Scientist: The target is a YwqK family antitoxin from a Flavobacteriales bacterium, and the starting design is a 65-residue minibinder.

Target: MKTIAQQINWDFKANGRLEIKDKNGNQIYTEGSSGYWEKWKCNSQGKVIYHEYSDGFWTKSEYDSNGNEIYWENSEGFWVKREYDSQGNRIYYEFSDGKIIDNRPKSCEDKEIEIDGVKYKLTKV

Starting design: MRVKKVGETEVAPHYETEDGLFLINARYDEEKGNYLVRIFKIEDNVSIEYARVRLTPEELEEFIQ

The two are predicted to dock like this:
């Protein structure tokens, strides 16, 4: 299988490494004279959503609206899901082997309050 | 720096440092007889590849204590 440098007959001695950026300046490809390469895909905010290596390893990422990584996966079947509080602290992890680390605040639906002698249950929103 | 195991796939264990700043993948390479260890740093809540290193099984055991 031909690499991009091989397809375009890139002269590594004259030009050095092959480096390609998208129109927003994000690196999307690199290749050295050994035939080693990496490639990336970026979302509209310039964050990497896919990264692939010439040896077959890859990663995928998804982000929340604040740019925090909420999902990360690799080609070996490992993944992690994360949640964050309003300050960007990591408060929840779920791993592909079933391990969970949960420091999220409890839902208010289990709480009971009393106002003027009348009990109410709080409802999750 | 202390690490804890956070997963194992059919091909590789994964570890995270206790401070949550590094995620470590360690895949055994049968051809070379060692592990290719990929280290990802968590910067601003984004995983970025930080380093790649080859370790013998003994070296990996020492690394992940």
């Amino acid at each position: 299988m031909k690499t991009i440098a091989q397809q375009i007959n890139w002269d590594f001695k004259a030009n050095g490494r092959l480096e390609i950026k998208d129109k927003n300046g994000n690196q999307i490809y690199t290749e050295g004279s050994s035939g080693y390469w990496e490639k990336w895909k970026c979302n509209s905010q310039g964050k990497v959503i896919y990264h692939e290596y010439s040896d077959g390893f890859w990663t995928k990422s998804e982000y929340d609206s604040n740019g925090n990584e909420i999902y990360w996966e690799n080609s070996e079947g490992f993944w992690v899901k994360r949640e964050y509080d309003s300050q960007g602290n990591r408060i929840y992890y779920e791993f592909s082997d079933g391990k969970i680390i949960d420091n999220r605040p409890k839902s208010c639906e289990d709480k009971e309050i009393e106002i003027d002698g009348v009990k109410y249950k709080l409802t999750k929103v | 720096m202390r690490v804890k195991k956070v997963g194992e796939t059919e091909v590789a264990p994964h570890y995270e440092t206790e401070d949550g700043l590094f995620l470590i993948n360690a895949r055994y390479d049968e051809e070379k007889g060692n592990y290719l260890v990929r280290i990802f740093k968590i910067e601003d809540n984004v995983s970025i590849e930080y380093a790649r290193v080859r370790l013998t099984p003994e070296e990996l055991e020492e690394f992940i204590q």

How does the binder sit?

Colleague: Its strands lie against a target surface made mostly of strands, rich in aromatic and charged side chains. Binder V6, L23 and F40 cover target aromatics, including W72 and F78, while binder R27, R38 and R52 pair with target E76, D55 and E38. All structures here are predicted, and the binding outcomes are computed from them, not measured.

Scientist: Take E to R at position 8, where the first-strand glutamate grazes target D97. What is your best estimate of the effect on binding?

Colleague: It weakens, by this estimate, and no reliable pose emerges. Arginine might seem a better neighbor for an aspartate, but the contacts offer no explanation. The starting design remains the baseline.

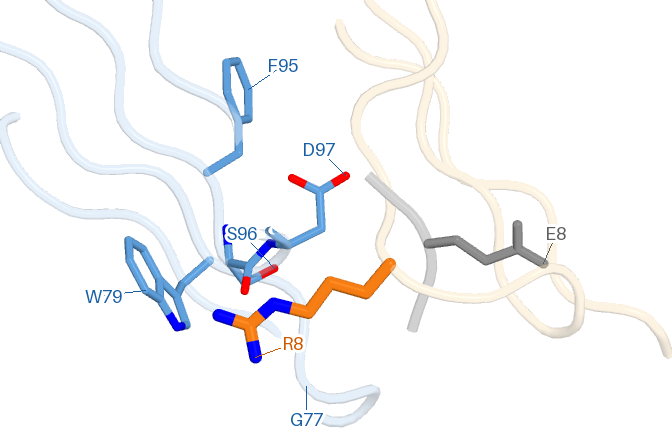
E to R at position 8 is overlaid on the baseline pose near target D97, with the old side chain gray, the new one orange and target residues blue. Throughout, dashed lines are the polar contacts of just the one model drawn; the discussion ignores those that don't recur across predictions.

Scientist: Combine E to R at position 8 with T to R at position 9. Binder T9 hydrogen-bonds to the backbone of target E76 and rests against E76, G77 and F78. Which bin: stronger binder, weaker binder or no change?

Colleague: A weaker binder, as predicted, again without a dependable pose. The substitution at position 8 already does that alone, so this says little about position 9.

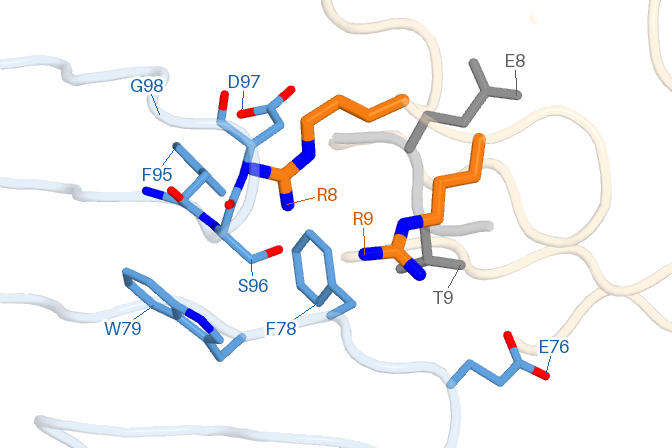
The arginines at positions 8 and 9 are overlaid on the baseline pose near target E76, F78 and D97.

Scientist: Weaker or stronger with K to R at position 4 and P to I at position 13? Binder K4 brushes target I101, and P13 has no steady target contact.

Colleague: Much stronger in the prediction, and this becomes the baseline. Yet R4 still only brushes I101, and I13 makes no steady contact. Binder K5 even loses its backbone hydrogen bond to target K99, and T9 some packing. Replacing proline may regularize the second strand, since isoleucine suits strands and restores a backbone NH, but neither substitution is isolated.

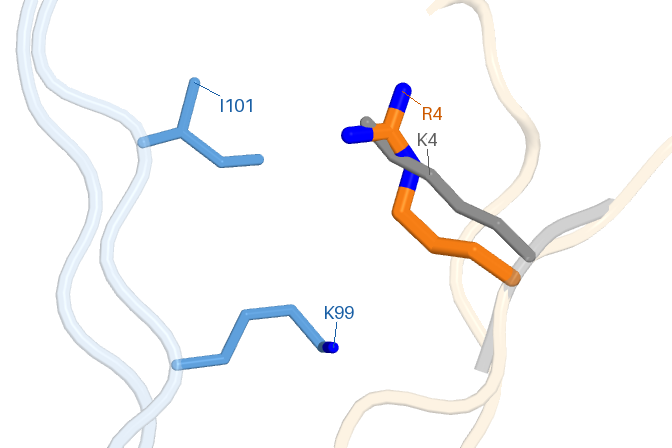
K to R at position 4 is shown with target K99 and I101.

Scientist: Consider F to V at position 40 with N to L at position 45. Binder F40 lies against target F57, T59 and W72. In a loop, binder N45 hydrogen-bonds to target N68 and the backbones of E69 and G88, and touches Y84. Would this variant outcompete the baseline?

Colleague: No, it is predicted to lose badly, with no trustworthy pose. Valine offers far less surface to those aromatics, and leucine's side chain cannot hydrogen-bond. Either could be responsible.

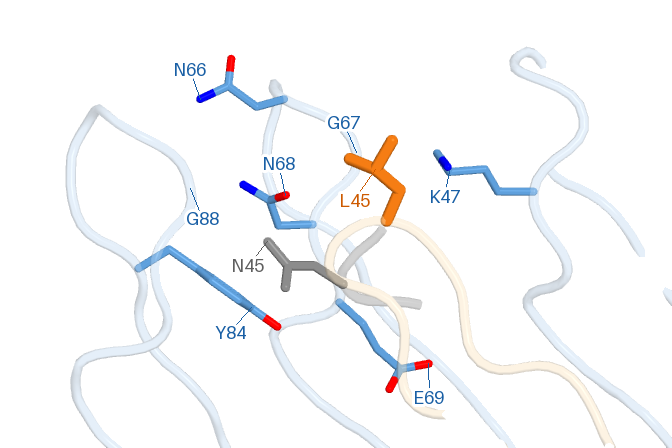
N to L at position 45 is overlaid on the baseline pose near target N68, E69, Y84 and G88.

Scientist: What do V to N at position 6 and A to T at position 12 do to the interaction? Binder V6 sits against target F78, F95 and K99, and A12 against target E76.

Colleague: They loosen it greatly in the model, leaving the placement uncertain. A polar amide probably suits two phenylalanine rings poorly, though the threonine may contribute.

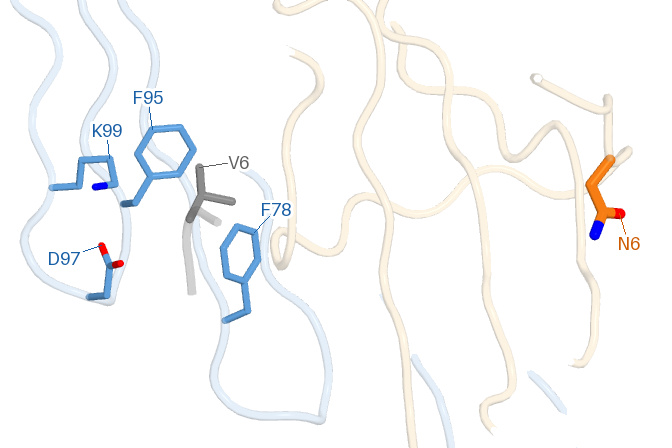
V to N at position 6 is overlaid on the baseline pose near target F78, F95 and K99.

Scientist: Does binding rise after V to L at position 46 and E to Y at position 49? Binder V46 touches target Y63. Binder E49 packs and hydrogen-bonds with target Y53, close to the like-charged target E38.

Colleague: No, predicted binding falls. L46 keeps the Y63 contact, but Y49 lies against target H51 instead of Y53, and binder R52 loses its salt bridge to E38. Those losses may outweigh the relief of charge repulsion, though leucine could also matter.

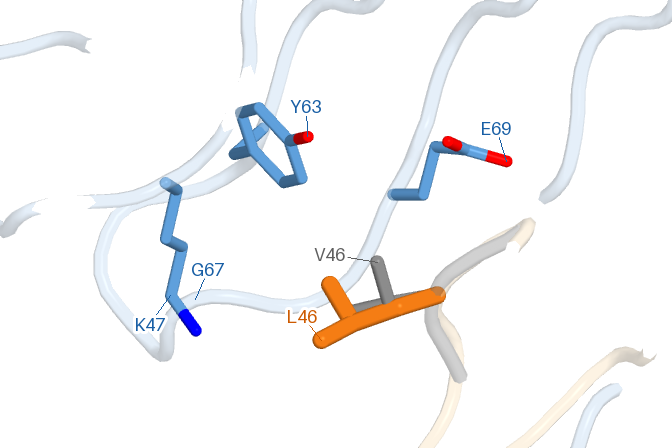
V to L at position 46 is shown with target K47, Y63 and E69.

Scientist: How would you estimate R to H at position 4 with R to M at position 27? Binder R4 skims target I101, while R27 lies along target E76 and forms a salt bridge with it.

Colleague: Binding weakens sharply, by this estimate, and no convincing pose appears. Methionine cannot form that salt bridge, which is a plausible cause, but histidine's share is unknown.

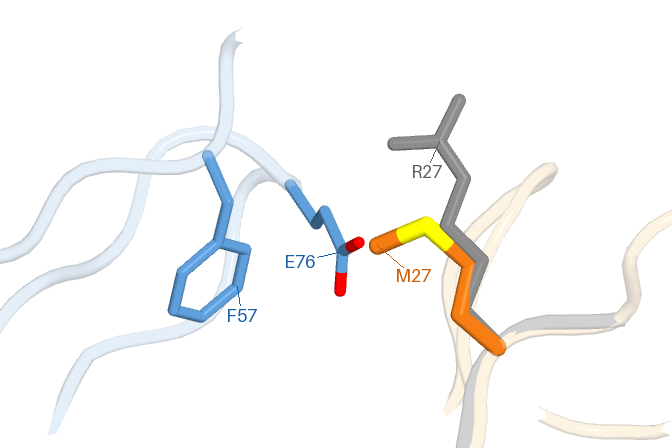
R to M at position 27 is overlaid on the baseline pose near target F57 and E76.

Scientist: Sort S to R at position 47 with E to Y at position 49 as stronger, weaker or unchanged. Binder S47 hydrogen-bonds to target E69 through backbone and side chain, and touches W72. Binder E49 has its bond to target Y53.

Colleague: About unchanged in predicted binding, so the baseline stays. R47 forms a salt bridge with E69 and still touches W72, but approaches the positive target R82. Y49 rests on Y53, and binder R52 again loses its bridge to target E38. Elsewhere, binder E16 gains one with R82. Gains and losses may cancel.

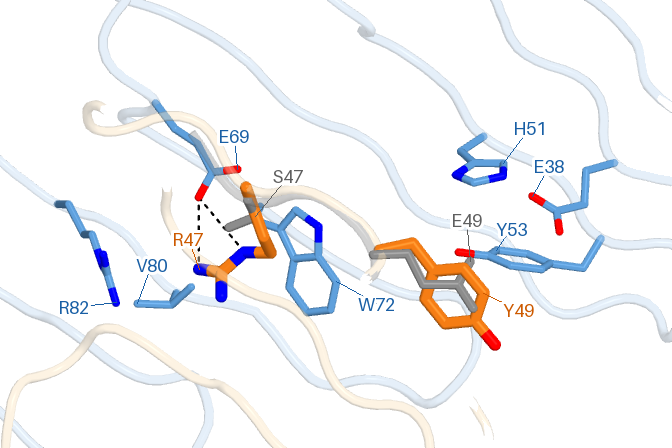
S to R at position 47 and E to Y at position 49 are shown with target E38, Y53, E69, W72 and R82.

Scientist: Weaker or stronger with A to T at position 12 and I to F at position 42? Binder A12 touches target E76, and I42 rests against target R90.

Colleague: Weaker, the prediction says. T12 adds a hydrogen bond to E76, and F42 lies against target R82 and Y84 instead. Binder R4 gains a salt bridge to target D97, but binder V6 and L23 lose target F78, and binder G20 loses its backbone bond to R90. The bulkier pair may shift the binder off its hydrophobic seat.

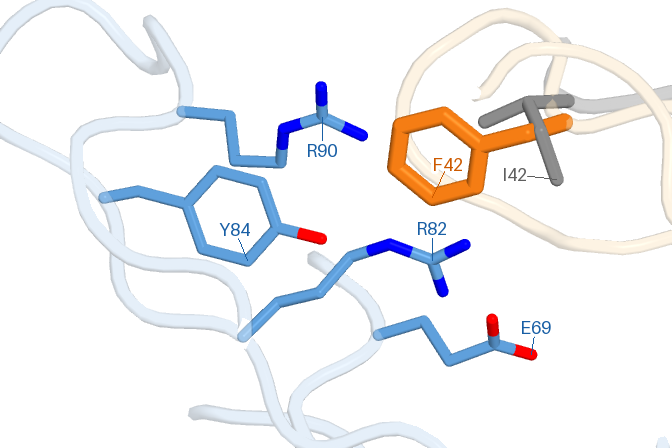
I to F at position 42 is shown with target R82, Y84 and R90.

Scientist: Would E to R at both positions 16 and 49 outcompete the baseline? Binder E16 lies against target Y93 and F95, and E49 bonds to target Y53 near E38.

Colleague: No, it is expected to lose by a wide margin, and its pose is unresolved. R49 could in principle pair with E38, but R16 would bring positive charge near target R82. This variant cannot separate the two effects.

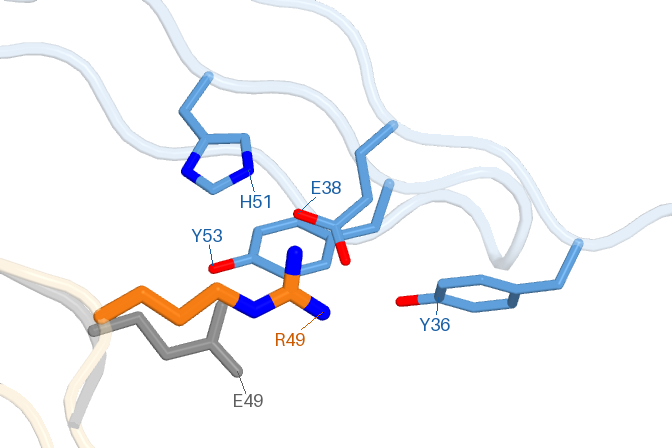
E to R at position 49 is overlaid on the baseline pose near target E38, H51 and Y53.

Scientist: Say what V to E at position 46 does alone. The valine touches target Y63.

Colleague: It loosens the modelled interaction. Yet E46 keeps that packing, forms a salt bridge with target K47, and hydrogen-bonds to Y63 and the backbone of target V48. The added contacts don't explain the result. Stripping water from a carboxylate may cost more than they repay, and valine generally suits a strand better.

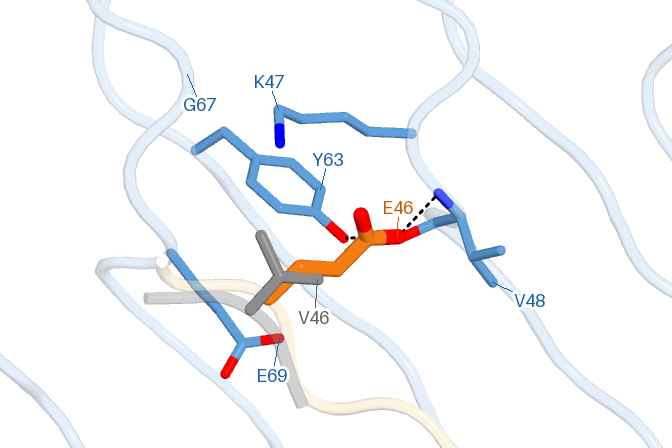
V to E at position 46 is shown with target K47, V48 and Y63.

Scientist: Does binding rise after E to K at position 16, where the glutamate lies against target Y93 and F95?

Colleague: No, it falls steeply in the prediction, with no credible pose. Both variants with a positive residue here fare very poorly, consistent with repulsion from target R82. This single substitution suggests that position 16 could account for the earlier paired result.

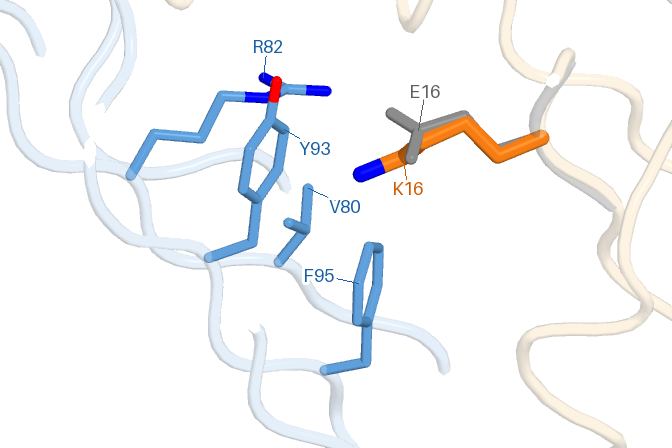
E to K at position 16 is overlaid on the baseline pose near target R82, Y93 and F95.

Scientist: What is your estimate for V to W at position 6 with I to K at position 42? Binder V6 contacts target F78, F95 and K99, and I42 contacts target R90.

Colleague: Binding weakens greatly, by this estimate, and the binder has no settled placement. Tryptophan may be too large for valine's space, and lysine would put a positive charge beside R90. Either could suffice.

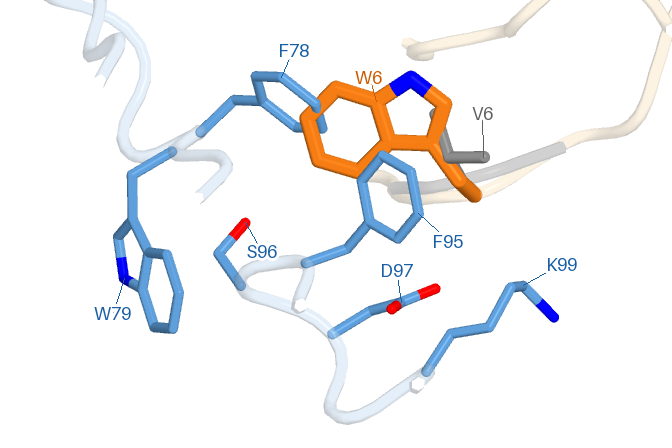
V to W at position 6 is overlaid on the baseline pose near target F78, F95 and K99.

Scientist: Which bin for S to T at position 47, where the serine hydrogen-bonds to target E69 and touches W72?

Colleague: A stronger predicted binder, and the new baseline. T47 keeps those contacts and adds a hydrogen bond to target R82, although binder N25 and F40 lose some packing. A neutral hydroxyl can serve both the negative E69 and the positive R82, unlike arginine, and threonine's branching probably steadies the strand.

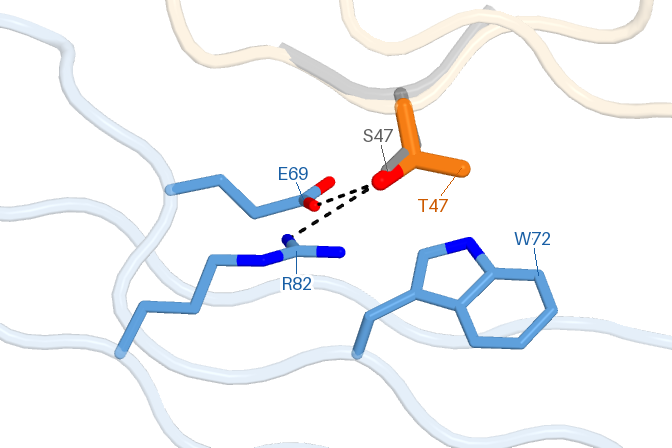
S to T at position 47 is shown with target E69, W72 and R82.

Scientist: Weaker or stronger with T to N at position 9 and N to D at position 34? Binder T9 bonds to the backbone of target E76 and touches G77, while N34 has no steady target contact.

Colleague: Stronger, as computed, so both substitutions join the baseline. N9 keeps the hydrogen bond without the G77 packing, and D34 makes no steady contact. The contacts don't account for the gain, and neither substitution can be credited alone.

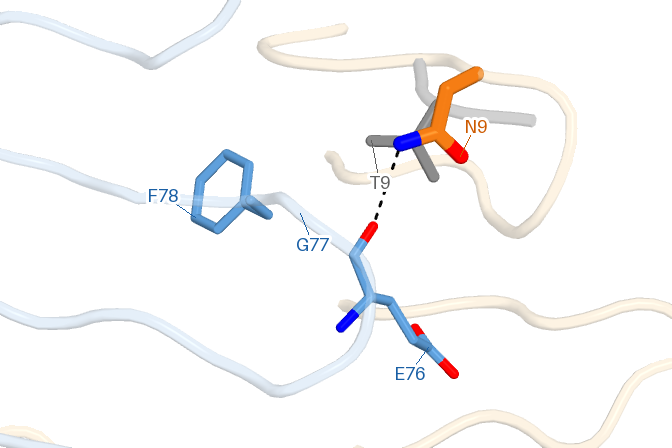
T to N at position 9 is shown with target E76, G77 and F78.

Scientist: Would H to F at position 14 with V to F at position 53 outcompete that baseline? Binder H14 hydrogen-bonds to target N74 and leans on F78, while V53 has no lasting target contact.

Colleague: No, it is predicted to lose heavily, and its pose is doubtful. Phenylalanine keeps a ring at position 14 but cannot make that hydrogen bond. Extra bulk at position 53 might also disturb the binder's fold.

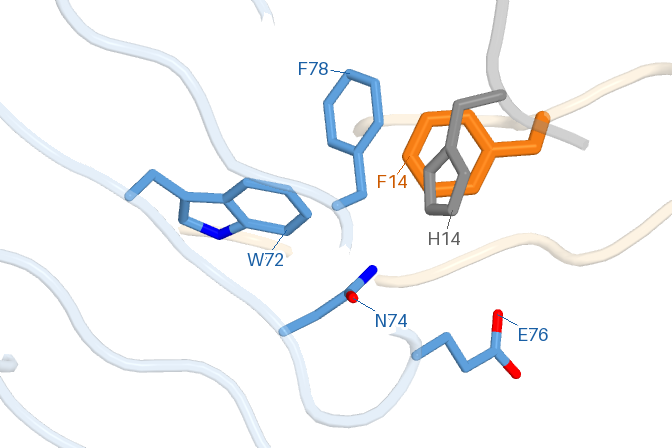
H to F at position 14 is shown with target W72, N74, E76 and F78.

Scientist: What does H to F at position 14 do when paired with V to I at position 46? Again, binder H14 meets target N74 and F78, and V46 meets target Y63.

Colleague: The pair greatly loosens the predicted interaction, with no reliable pose. Isoleucine is a modest change, and both variants carrying F14 fare very poorly. That points toward losing histidine's hydrogen bond, though F14 never appears alone.

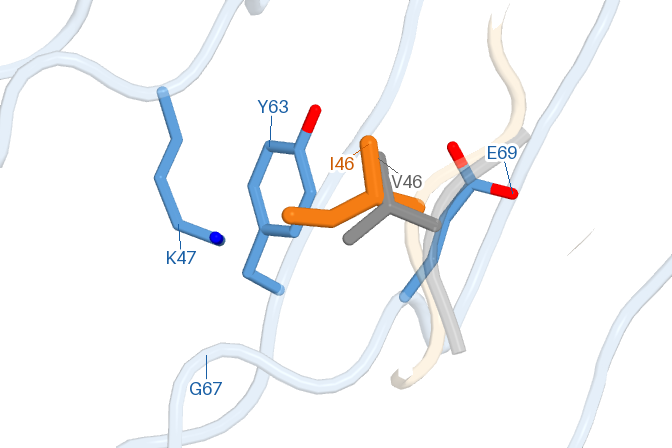
V to I at position 46 is overlaid on the baseline pose near target K47, Y63 and E69.

Scientist: Which design is best overall?

Colleague: The one carrying R4, N9, I13, D34 and T47. It is predicted to bind far better than the start, with a confidently modelled interface.

Its sequence is: MRVRKVGENEVAIHYETEDGLFLINARYDEEKGDYLVRIFKIEDNVTIEYARVRLTPEELEEFIQ

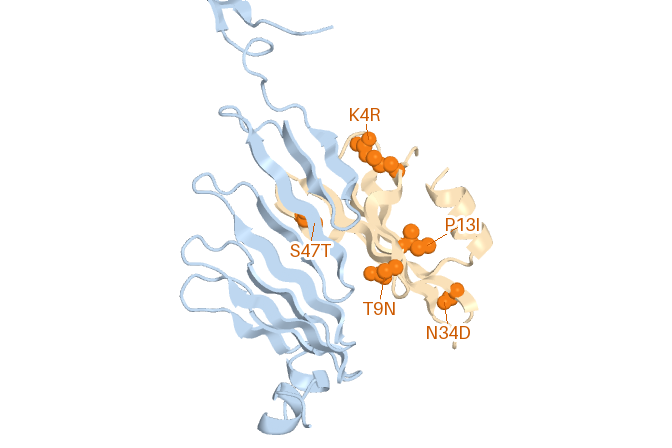
The final complex is shown with the target pale blue, the binder pale orange and the side chains that differ from the start as orange spheres.

Scientist: So what does this target want from a binder?

Colleague: The predictions favor hydrophobic cover for its aromatics: a compact V6 on target F78 and F95, L23 on W72 and F78, F40 on F57 and W72, and V46 on Y63, with binder I42 against target R90. Around these, they favor arginines at binder positions 27, 38 and 52, facing target E76, D55 and E38.

They also favor well-placed polar groups: binder H14 for target N74, N45 for the loop around target N68, E49 for target Y53, and especially T47 between target E69 and R82. Isoleucine rather than proline at binder position 13 accompanies the largest gain, together with R4.

They disfavor positive charge at binder position 16, arginine at 8 and glutamate at 46. With less certainty, because the substitutions come in pairs, they also argue against polar or bulky residues at 6, ring or charged replacements at 42, and giving up the side chains at 14, 27, 40 and 45.